# Shaping a minibinder for a Desulfovibrio recombinase

How can one small protein satisfy both oily patches and charged, water-loving side chains? That is the problem posed by this site on a tyrosine-type recombinase/integrase from Desulfovibrio, where leucines and aromatic rings lie among arginines and glutamates.

Target: MTLNDAFDLYQQLVLSSSSKRGITTETGRWQHHIAPFLGNFPLEEIRNLQIIQLKRKVEMKNLSPQSVYHCLSLVRRVLRRAVEWELYPGPVPVFRMPQFDNRRLRFLSEPEAAFLLQTLGTRSELWRDIAVFALHTGMRASEIYHLMPSHIDINHRFVRVYDTKNSLNRSIPLN

Starting binder, 65 residues: SEEVRRAEEELLRVFLAIVTKAVMQDRDTGMLYDEDGAPISSRLDLLEAAVRYQRARQRELEAAQ

Computed backbone of the complex, before any changes:
């Protein structure tokens, strides 16, 4: 089984639940940066040296450290799933990720944020307030829920969020 | 209407996924990523879901006239 074969399974079973833009971005990243070098390697031949060499090849393309991170992260995720699916015994190689500034998410312009907040406000004042706080402070939802936990339990459509100090909780709407 | 309900569920699903999972943004594409580096959605996916919901609501209101 080659790395490309493992990616094909990853694409069908994992990546397919991502947004269309996420699927397109990850697929393009694989085809342009990963497949040409490692795609035809048997999984058992992908060791620490191959990851070091991949990192060097991607860095020589003058991609940003963030883009290098995403290429390496994609390979790592594919290999972790391949071990989980028992396609090969592993171990998953060591990945030395590049450093870059990934602080605070501020991803909407002021008019875009106003539009989103107005839209959410027509459904629920609670969700509007959560969005305002998250967008202006960069706080994770779990951090905000510590401030207003009782409002979340009133809405029967949401799975209870379990918060920990070092991770985001998952929240999946039911219905 | 079923169209409004589905659009609402999509908007909430996209919004909650971002708020609960996103730790990183690719500023060139607007794509948001979780702590494992897996893509969640982009800012455009969120805004489009909001637009689809508003359009569905408008159609429902017009049909009720």
């Amino acid at each position: 089984m080659t790395l490309n074969d493992a990616f094909d399974l990853y694409q069908q079973l994992v990546l397919s639940s991502s947004s269309k833009r996420g699927i397109t971005t990850e697929t393009g990243r694989w085809q342009h940066h990963i497949a040409p070098f490692l795609g035809n390697f048997p999984l058992e031949e992908i060791r620490n040296l191959q990851i070091i060499q991949l990192k060097r090849k991607v860095e020589m393309k003058n991609l940003s450290p963030q883009s290098v991170y995403h290429c390496l992260s994609l390979v790592r995720r594919v290999l972790r799933r391949a071990v989980e699916w028992e396609l090969y015994p592993g171990p998953v190689p060591v990945f030395r990720m590049p450093q870059f500034d990934n602080r605070r998410l501020r991803f909407l312009s002021e008019p875009e944020a106003a539009f989103l907040l107005q839209t959410l406000g027509t459904r629920s004042e609670l969700w509007r307030d959560i969005a305002v706080f998250a967008l202006h402070t960069g706080m994770r939802a779990s951090e905000i829920y510590h401030l207003m936990p009782s409002h979340i339990d009133i809405n029967h459509r949401f799975v209870r969020v379990y918060d920990t100090k070092n991770s985001l909780n998952r929240s999946i709407p039911l219905n | 209407s079923e169209e409004v309900r589905r659009a609402e569920e999509e908007l909430l699903r996209v919004f909650l996924a971002i708020v609960t999972k996103a730790v990183m943004q690719d500023r060139d594409t607007g794509m948001l990523y979780d702590e494992d580096g897996a893509p969640i959605s982009s800012r455009l996916d969120l805004l489009e879901a909001a637009v689809r919901y508003q359009r569905a609501r408008q159609r429902e209101l017009e049909a009720a006239q």

Nothing here was measured: all structures and effects on binding come from a computational model. Each step mutates the baseline, the leading design at that point. Mutations are always in the binder, and target residues are identified as such.

## Step 1: A38E, V51F, Q54Y

In which direction do these mutations push binding?

Prediction: nowhere much, so the baseline stays. In the binder's loop, E38 adds salt bridges to target R77 and R81 and a hydrogen bond to target Y10. On its second helix, F51 still meets target F115, but Y54 loses glutamine's hydrogen bond to target T119. Gains and losses may cancel.

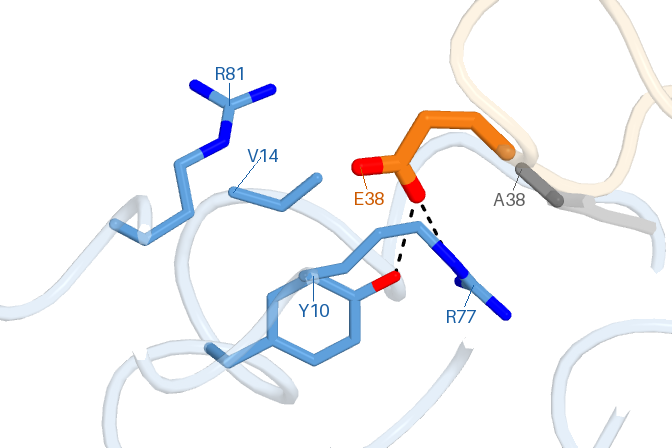
A38E near target Y10, R77 and R81; in close-ups, old side chains are gray, new ones orange and target residues blue. The close-ups each come from a single predicted structure, whose polar contacts are dashed; the discussion ignores those that don't recur across predictions.

## Step 2: L32G, S42D, V51A

Is this trio harmful or helpful?

Prediction: harmful, apparently, and it is dropped. L32 and V51 rested against target F107 and F115, while S42 only grazed the surface. The variant cannot be placed reliably, but trimming two hydrophobic side chains plausibly leaves those rings less covered.

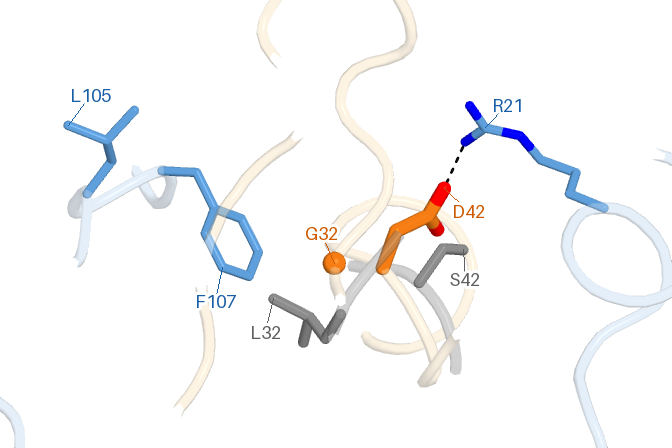
S42D and L32G with target R21, L105 and F107.

## Step 3: L16S

Does L16S leave binding intact?

Prediction: yes, essentially untouched; the baseline stays. On the first helix, leucine met target F158, whereas serine merely brushes target W127, I154 and N155. That hydrophobic contact seems dispensable.

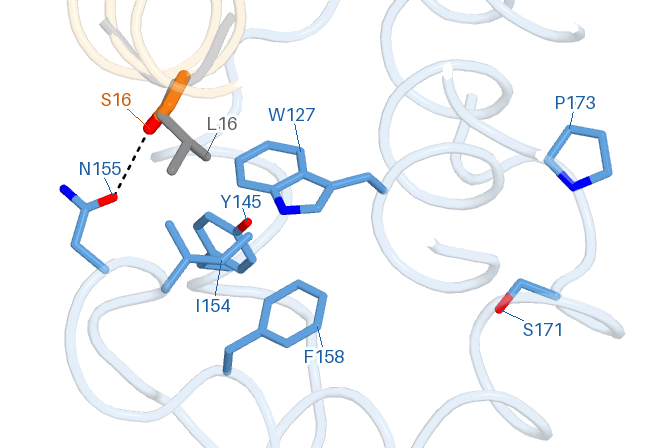
L16S near target W127, I154, N155 and F158.

## Step 4: E8Q, E9D, R27E

Which way do these mutations move binding?

Prediction: it stays put, as does the baseline. Neutral Q8 gives up a salt bridge to target R123, while the loop's E27 gains one to target R103, perhaps compensating. Position 9 makes no lasting contact either way.

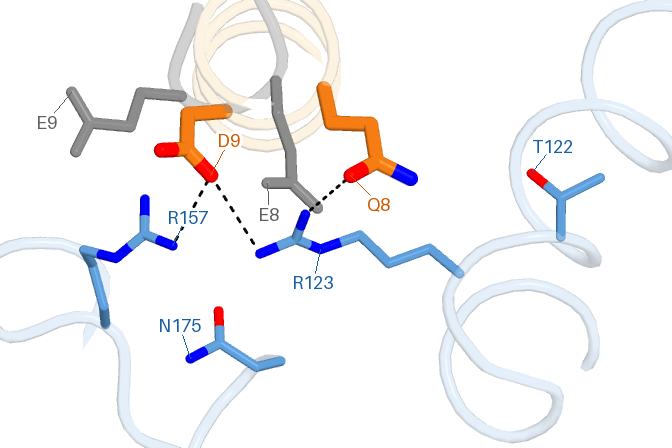
E8Q and E9D near target T122 and R123.

## Step 5: M31Q

Does M31Q hurt or help?

Prediction: it hurts, and methionine stays. From the second strand, M31 lay against target R21 and G22. The variant's placement is uncertain, but a polar amide probably suits that spot less than a flexible, nonpolar chain.

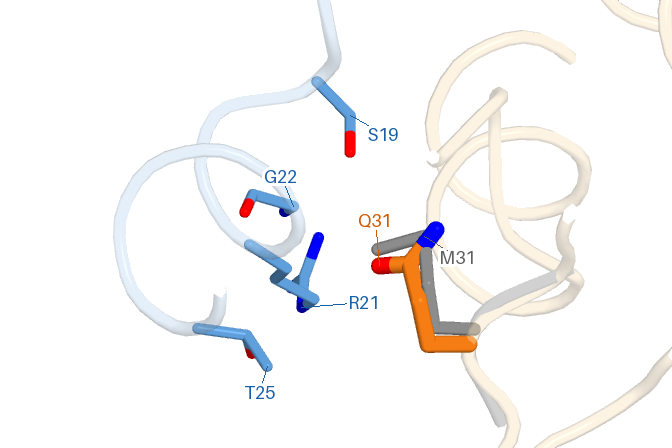
M31Q beside target R21 and G22.

## Step 6: Q25Y

Does binding survive Q25Y?

Prediction: yes, and it improves, giving a new baseline. This first-strand position keeps its backbone hydrogen bond to target Q66 and its contact with target F107, while binder S42 now meets target R21. With its partners unchanged, tyrosine may simply offer F107 a better surface.

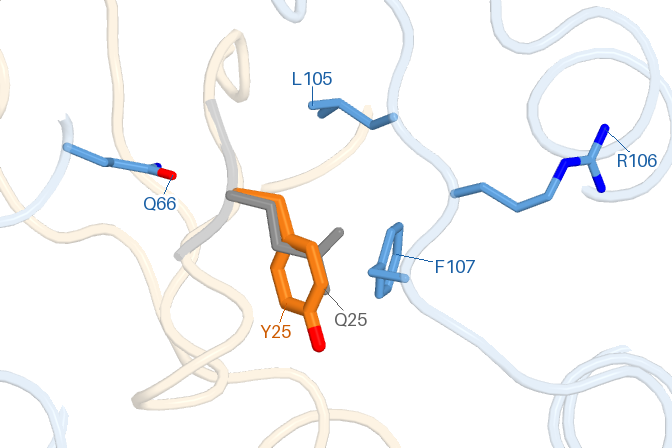
Q25Y with target Q66, R106 and F107.

## Step 7: L44A, D45S, L46W

Where do these second-helix mutations push binding?

Prediction: sharply downward, so they are discarded. L44 leaned on target R21, D45 paired with that arginine and hydrogen-bonded to target S19, and L46 met target F107 and L116. No dependable complex emerges; lost charge, lost packing or tryptophan's bulk could each be responsible.

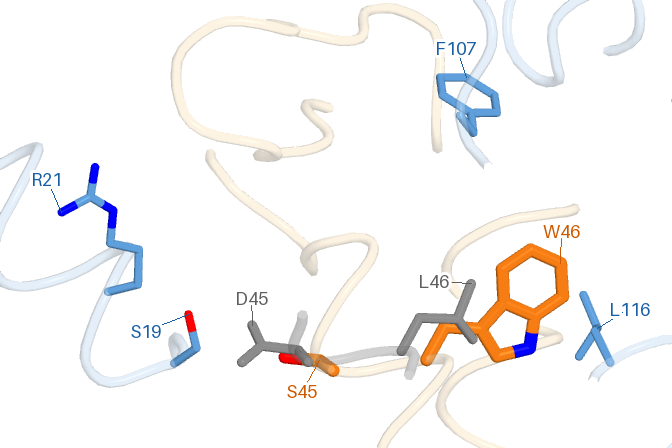
L46W and D45S with target S19, R21, F107 and L116.

## Step 8: P39A, L47F, Y53F

Are these mutations harmful or helpful?

Prediction: harmful, apparently; the baseline holds. P39 sat against target G22 and E26, L47 against target L108 and E112, and Y53 against target T119. The new arrangement is unresolved, though removing proline might loosen the loop, and F47 might crowd its neighbors.

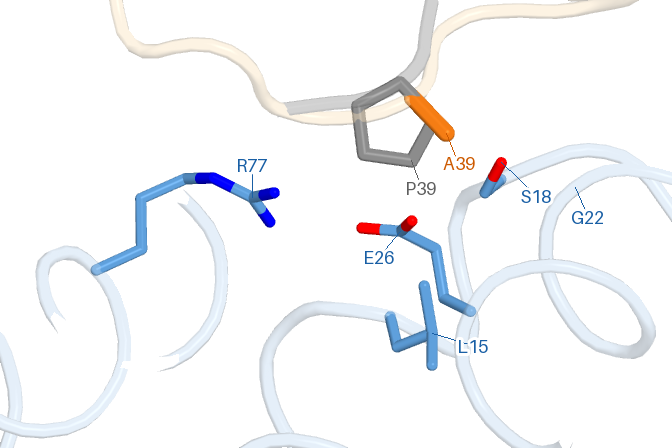
P39A near target S18, G22 and E26.

## Step 9: E8Y, D26Y, S41Q

Does this combination leave binding intact?

Prediction: no, it severely impairs binding and is set aside. E8 formed a salt bridge with target R123, D26 touched target Q66, and S41 skimmed target S19. Without a trustworthy structure of the variant, no single mutation can be blamed.

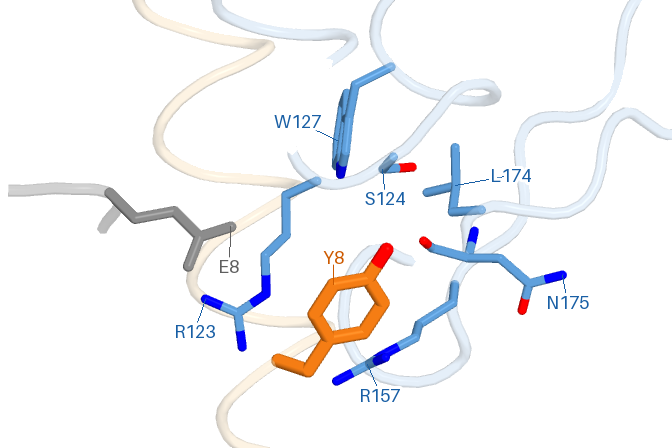
E8Y near target R123, S124 and W127, with the variant superimposed on the earlier design's pose.

## Step 10: R43H

In which direction does R43H push binding?

Prediction: upward, and H43 joins the baseline. On the second helix, arginine made a salt bridge with target E112 and a hydrogen bond to the backbone of target F107. Histidine gives up both and nestles against target F107 and L108. A compact ring may fit this hydrophobic spot better.

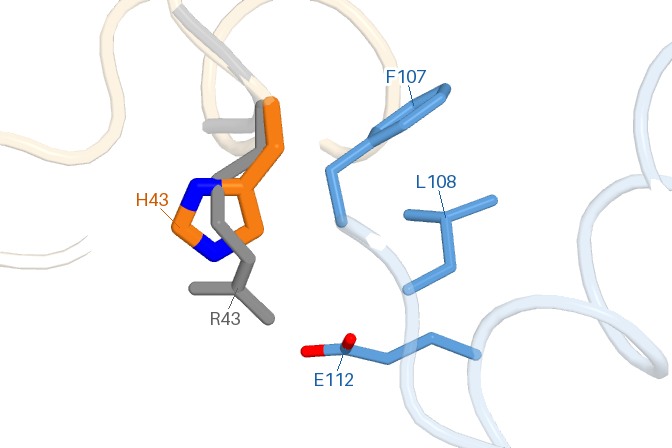
R43H with target F107, L108 and E112.

## Step 11: L16F

Is L16F a hindrance or a help?

Prediction: neither, apparently, so leucine stays. In this baseline L16 contacts target W127, and phenylalanine does likewise. Together with the earlier serine, this suggests a tolerant position.

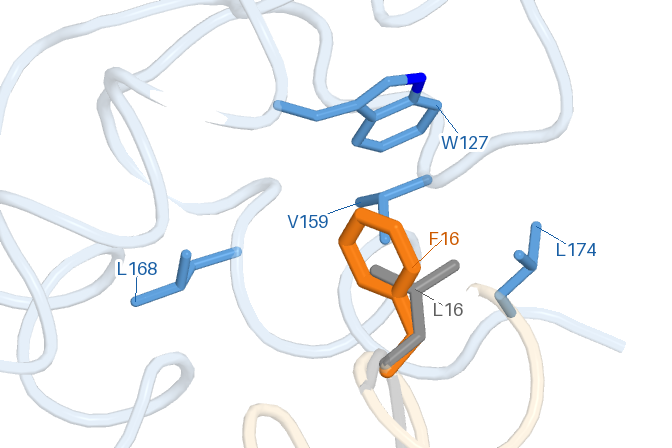
L16F near target W127 and L174.

## Step 12: L11E, L12Y, L32V

Is binding preserved with these replacements?

Prediction: no, it suffers badly, and the leucines stay. They covered target L120, W127 and F107, respectively. The variant finds no convincing position. Forcing glutamate's charge against L120 is a plausible cost, though the other mutations may contribute.

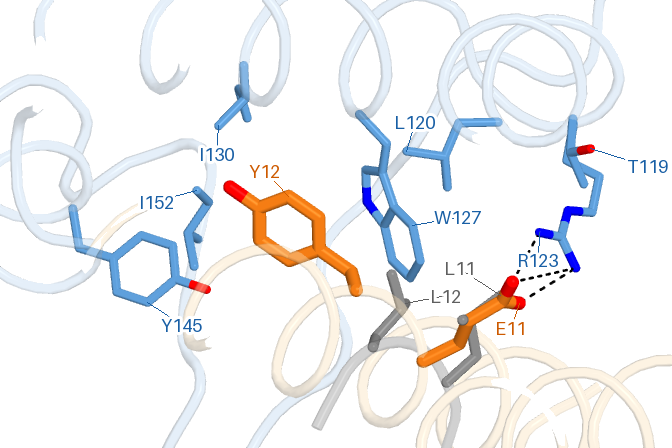
L12Y and L11E near target L120, R123 and W127.

## Step 13: A22K

Which way does A22K send binding?

Prediction: steeply downward, so alanine stays. This loop residue only grazed target R140 and A141, and lysine just brushes R140. Repulsion between positive charges is possible, but such faint contacts do not explain the drop.

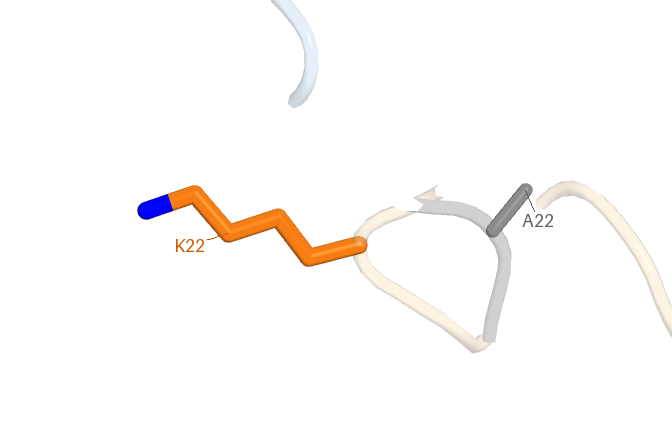
A22K, with the old binder superimposed on the new pose and no target residue close enough to draw.

## Step 14: T29D, D36E, A38F

Are these loop mutations harmful or helpful?

Prediction: helpful, apparently, and all enter the baseline. D29 turns a faint contact into a salt bridge with target R29. The backbone hydrogen bond at position 36 shifts from target S73 to R77. Where alanine touched R77, F38 reaches target V14, L15 and S18. Charge pairing and hydrophobic burial may both help, although Y25 loses its bond to target Q66.

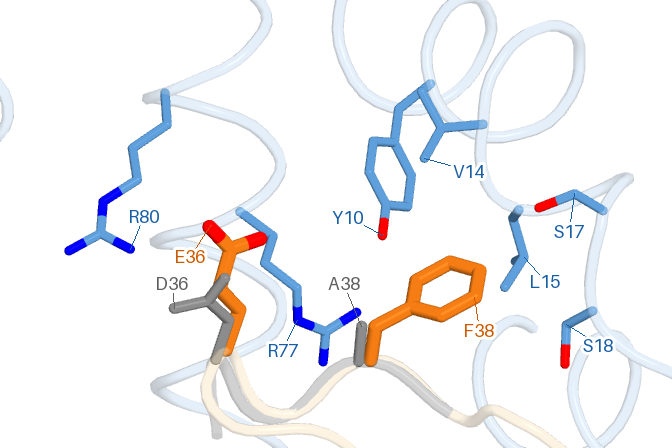
D36E and A38F with target V14, L15, S18 and R77.

## Step 15: Y33W, E35F, L46E

Do these mutations leave binding intact?

Prediction: no, they impair it heavily and are dropped. Y33 lay against target H70, E35 paired with target R140, and L46 covered target F107 and L116. The new complex is uncertain, but losing a salt bridge and putting charge on an oily patch are both plausible penalties.

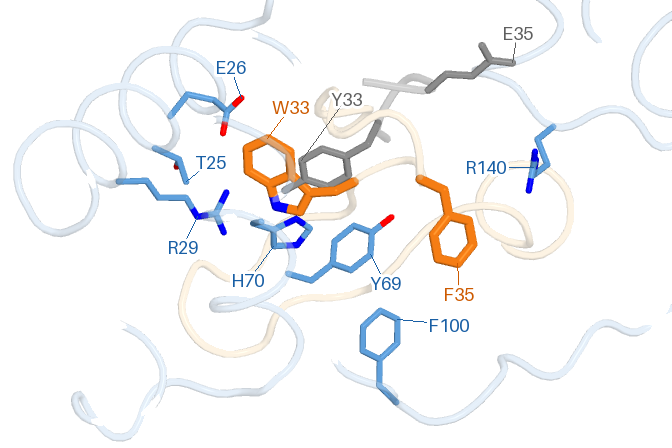
Y33W and E35F near target R29, H70 and R140.

## Step 16: E8Y, L12I, S41T

In which direction does this trio push binding?

Prediction: strongly upward, making it the baseline. Y8 trades the salt bridge for contact with target L120, R123 and S124, plus a hydrogen bond to L120's backbone. I12 still meets target W127, and T41 still skims target S19. Binder Y53 and Q54 gain hydrogen bonds to target T122 and Q118, respectively. Tyrosine is a tempting explanation, but it is never tested alone, and it fared poorly in step 9 with different companions.

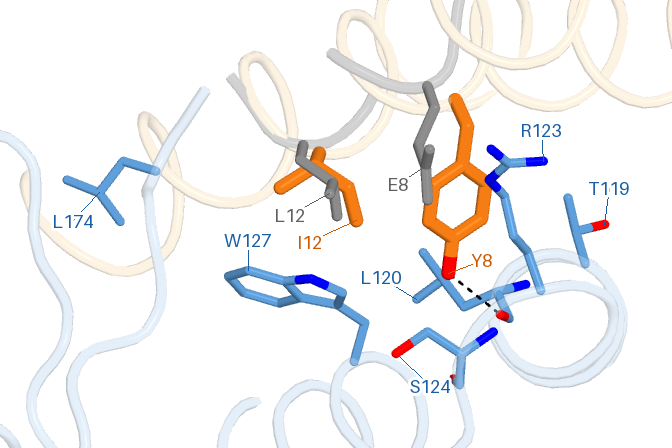
E8Y and L12I with target L120, R123, S124 and W127.

## Step 17: E36Q, F38E, Q54V

Do these mutations harm or help?

Prediction: they harm greatly and are discarded. E36's backbone bonded to target R77, F38 covered target V14 and L15, and Q54 hydrogen-bonded to target Q118 and T119. The variant has no reliable placement. Step 1 tolerated E38, but here it displaces a hydrophobic ring, and valine cannot make glutamine's side-chain bonds.

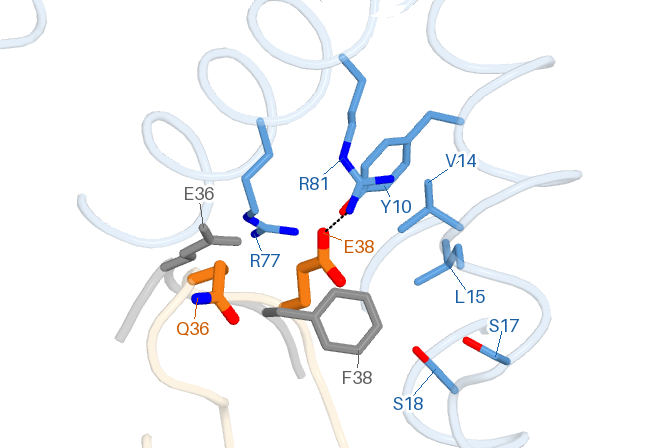
F38E and E36Q near target V14, L15 and R77.

## What this target wants

The best design comes from step 16 and is predicted to bind far better than the start. It carries E8Y, L12I, Q25Y, T29D, D36E, A38F, S41T and R43H.

Final binder: SEEVRRAYEELIRVFLAIVTKAVMYDRDDGMLYDEEGFPITSHLDLLEAAVRYQRARQRELEAAQ

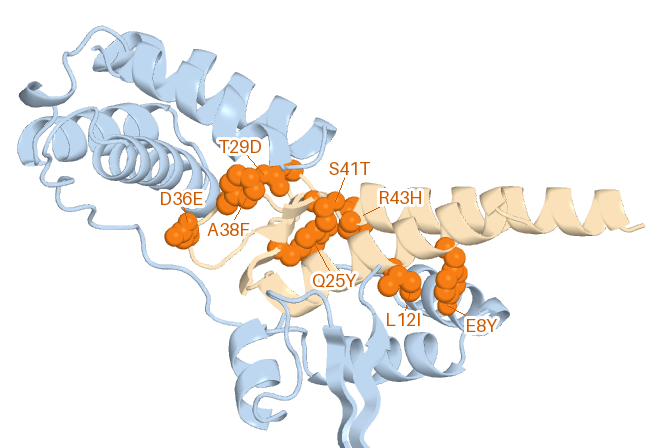
The whole final complex, with the target pale blue, the binder pale orange and side chains changed from the start as orange spheres.

The predictions favor hydrophobic cover: binder L11, I12, F15 and V19 along target L120, W127, A131 and M139; binder L32 and L46 around target F107; and binder V51 on target F115. Single mutations support tyrosine at 25, histidine at 43, methionine at 31 and alanine at 22, while position 16 is forgiving.

Evidence from grouped mutations is less certain, but favors aromatic rings at 8 and 38, acids at 29 and 45 facing target R29 and R21, and hydrogen-bonding side chains at 53 and 54. The predictions argue against lysine at 22 and glutamine at 31 and, more tentatively, against shrinking L32 or placing charge at the hydrophobic positions 11 and 46.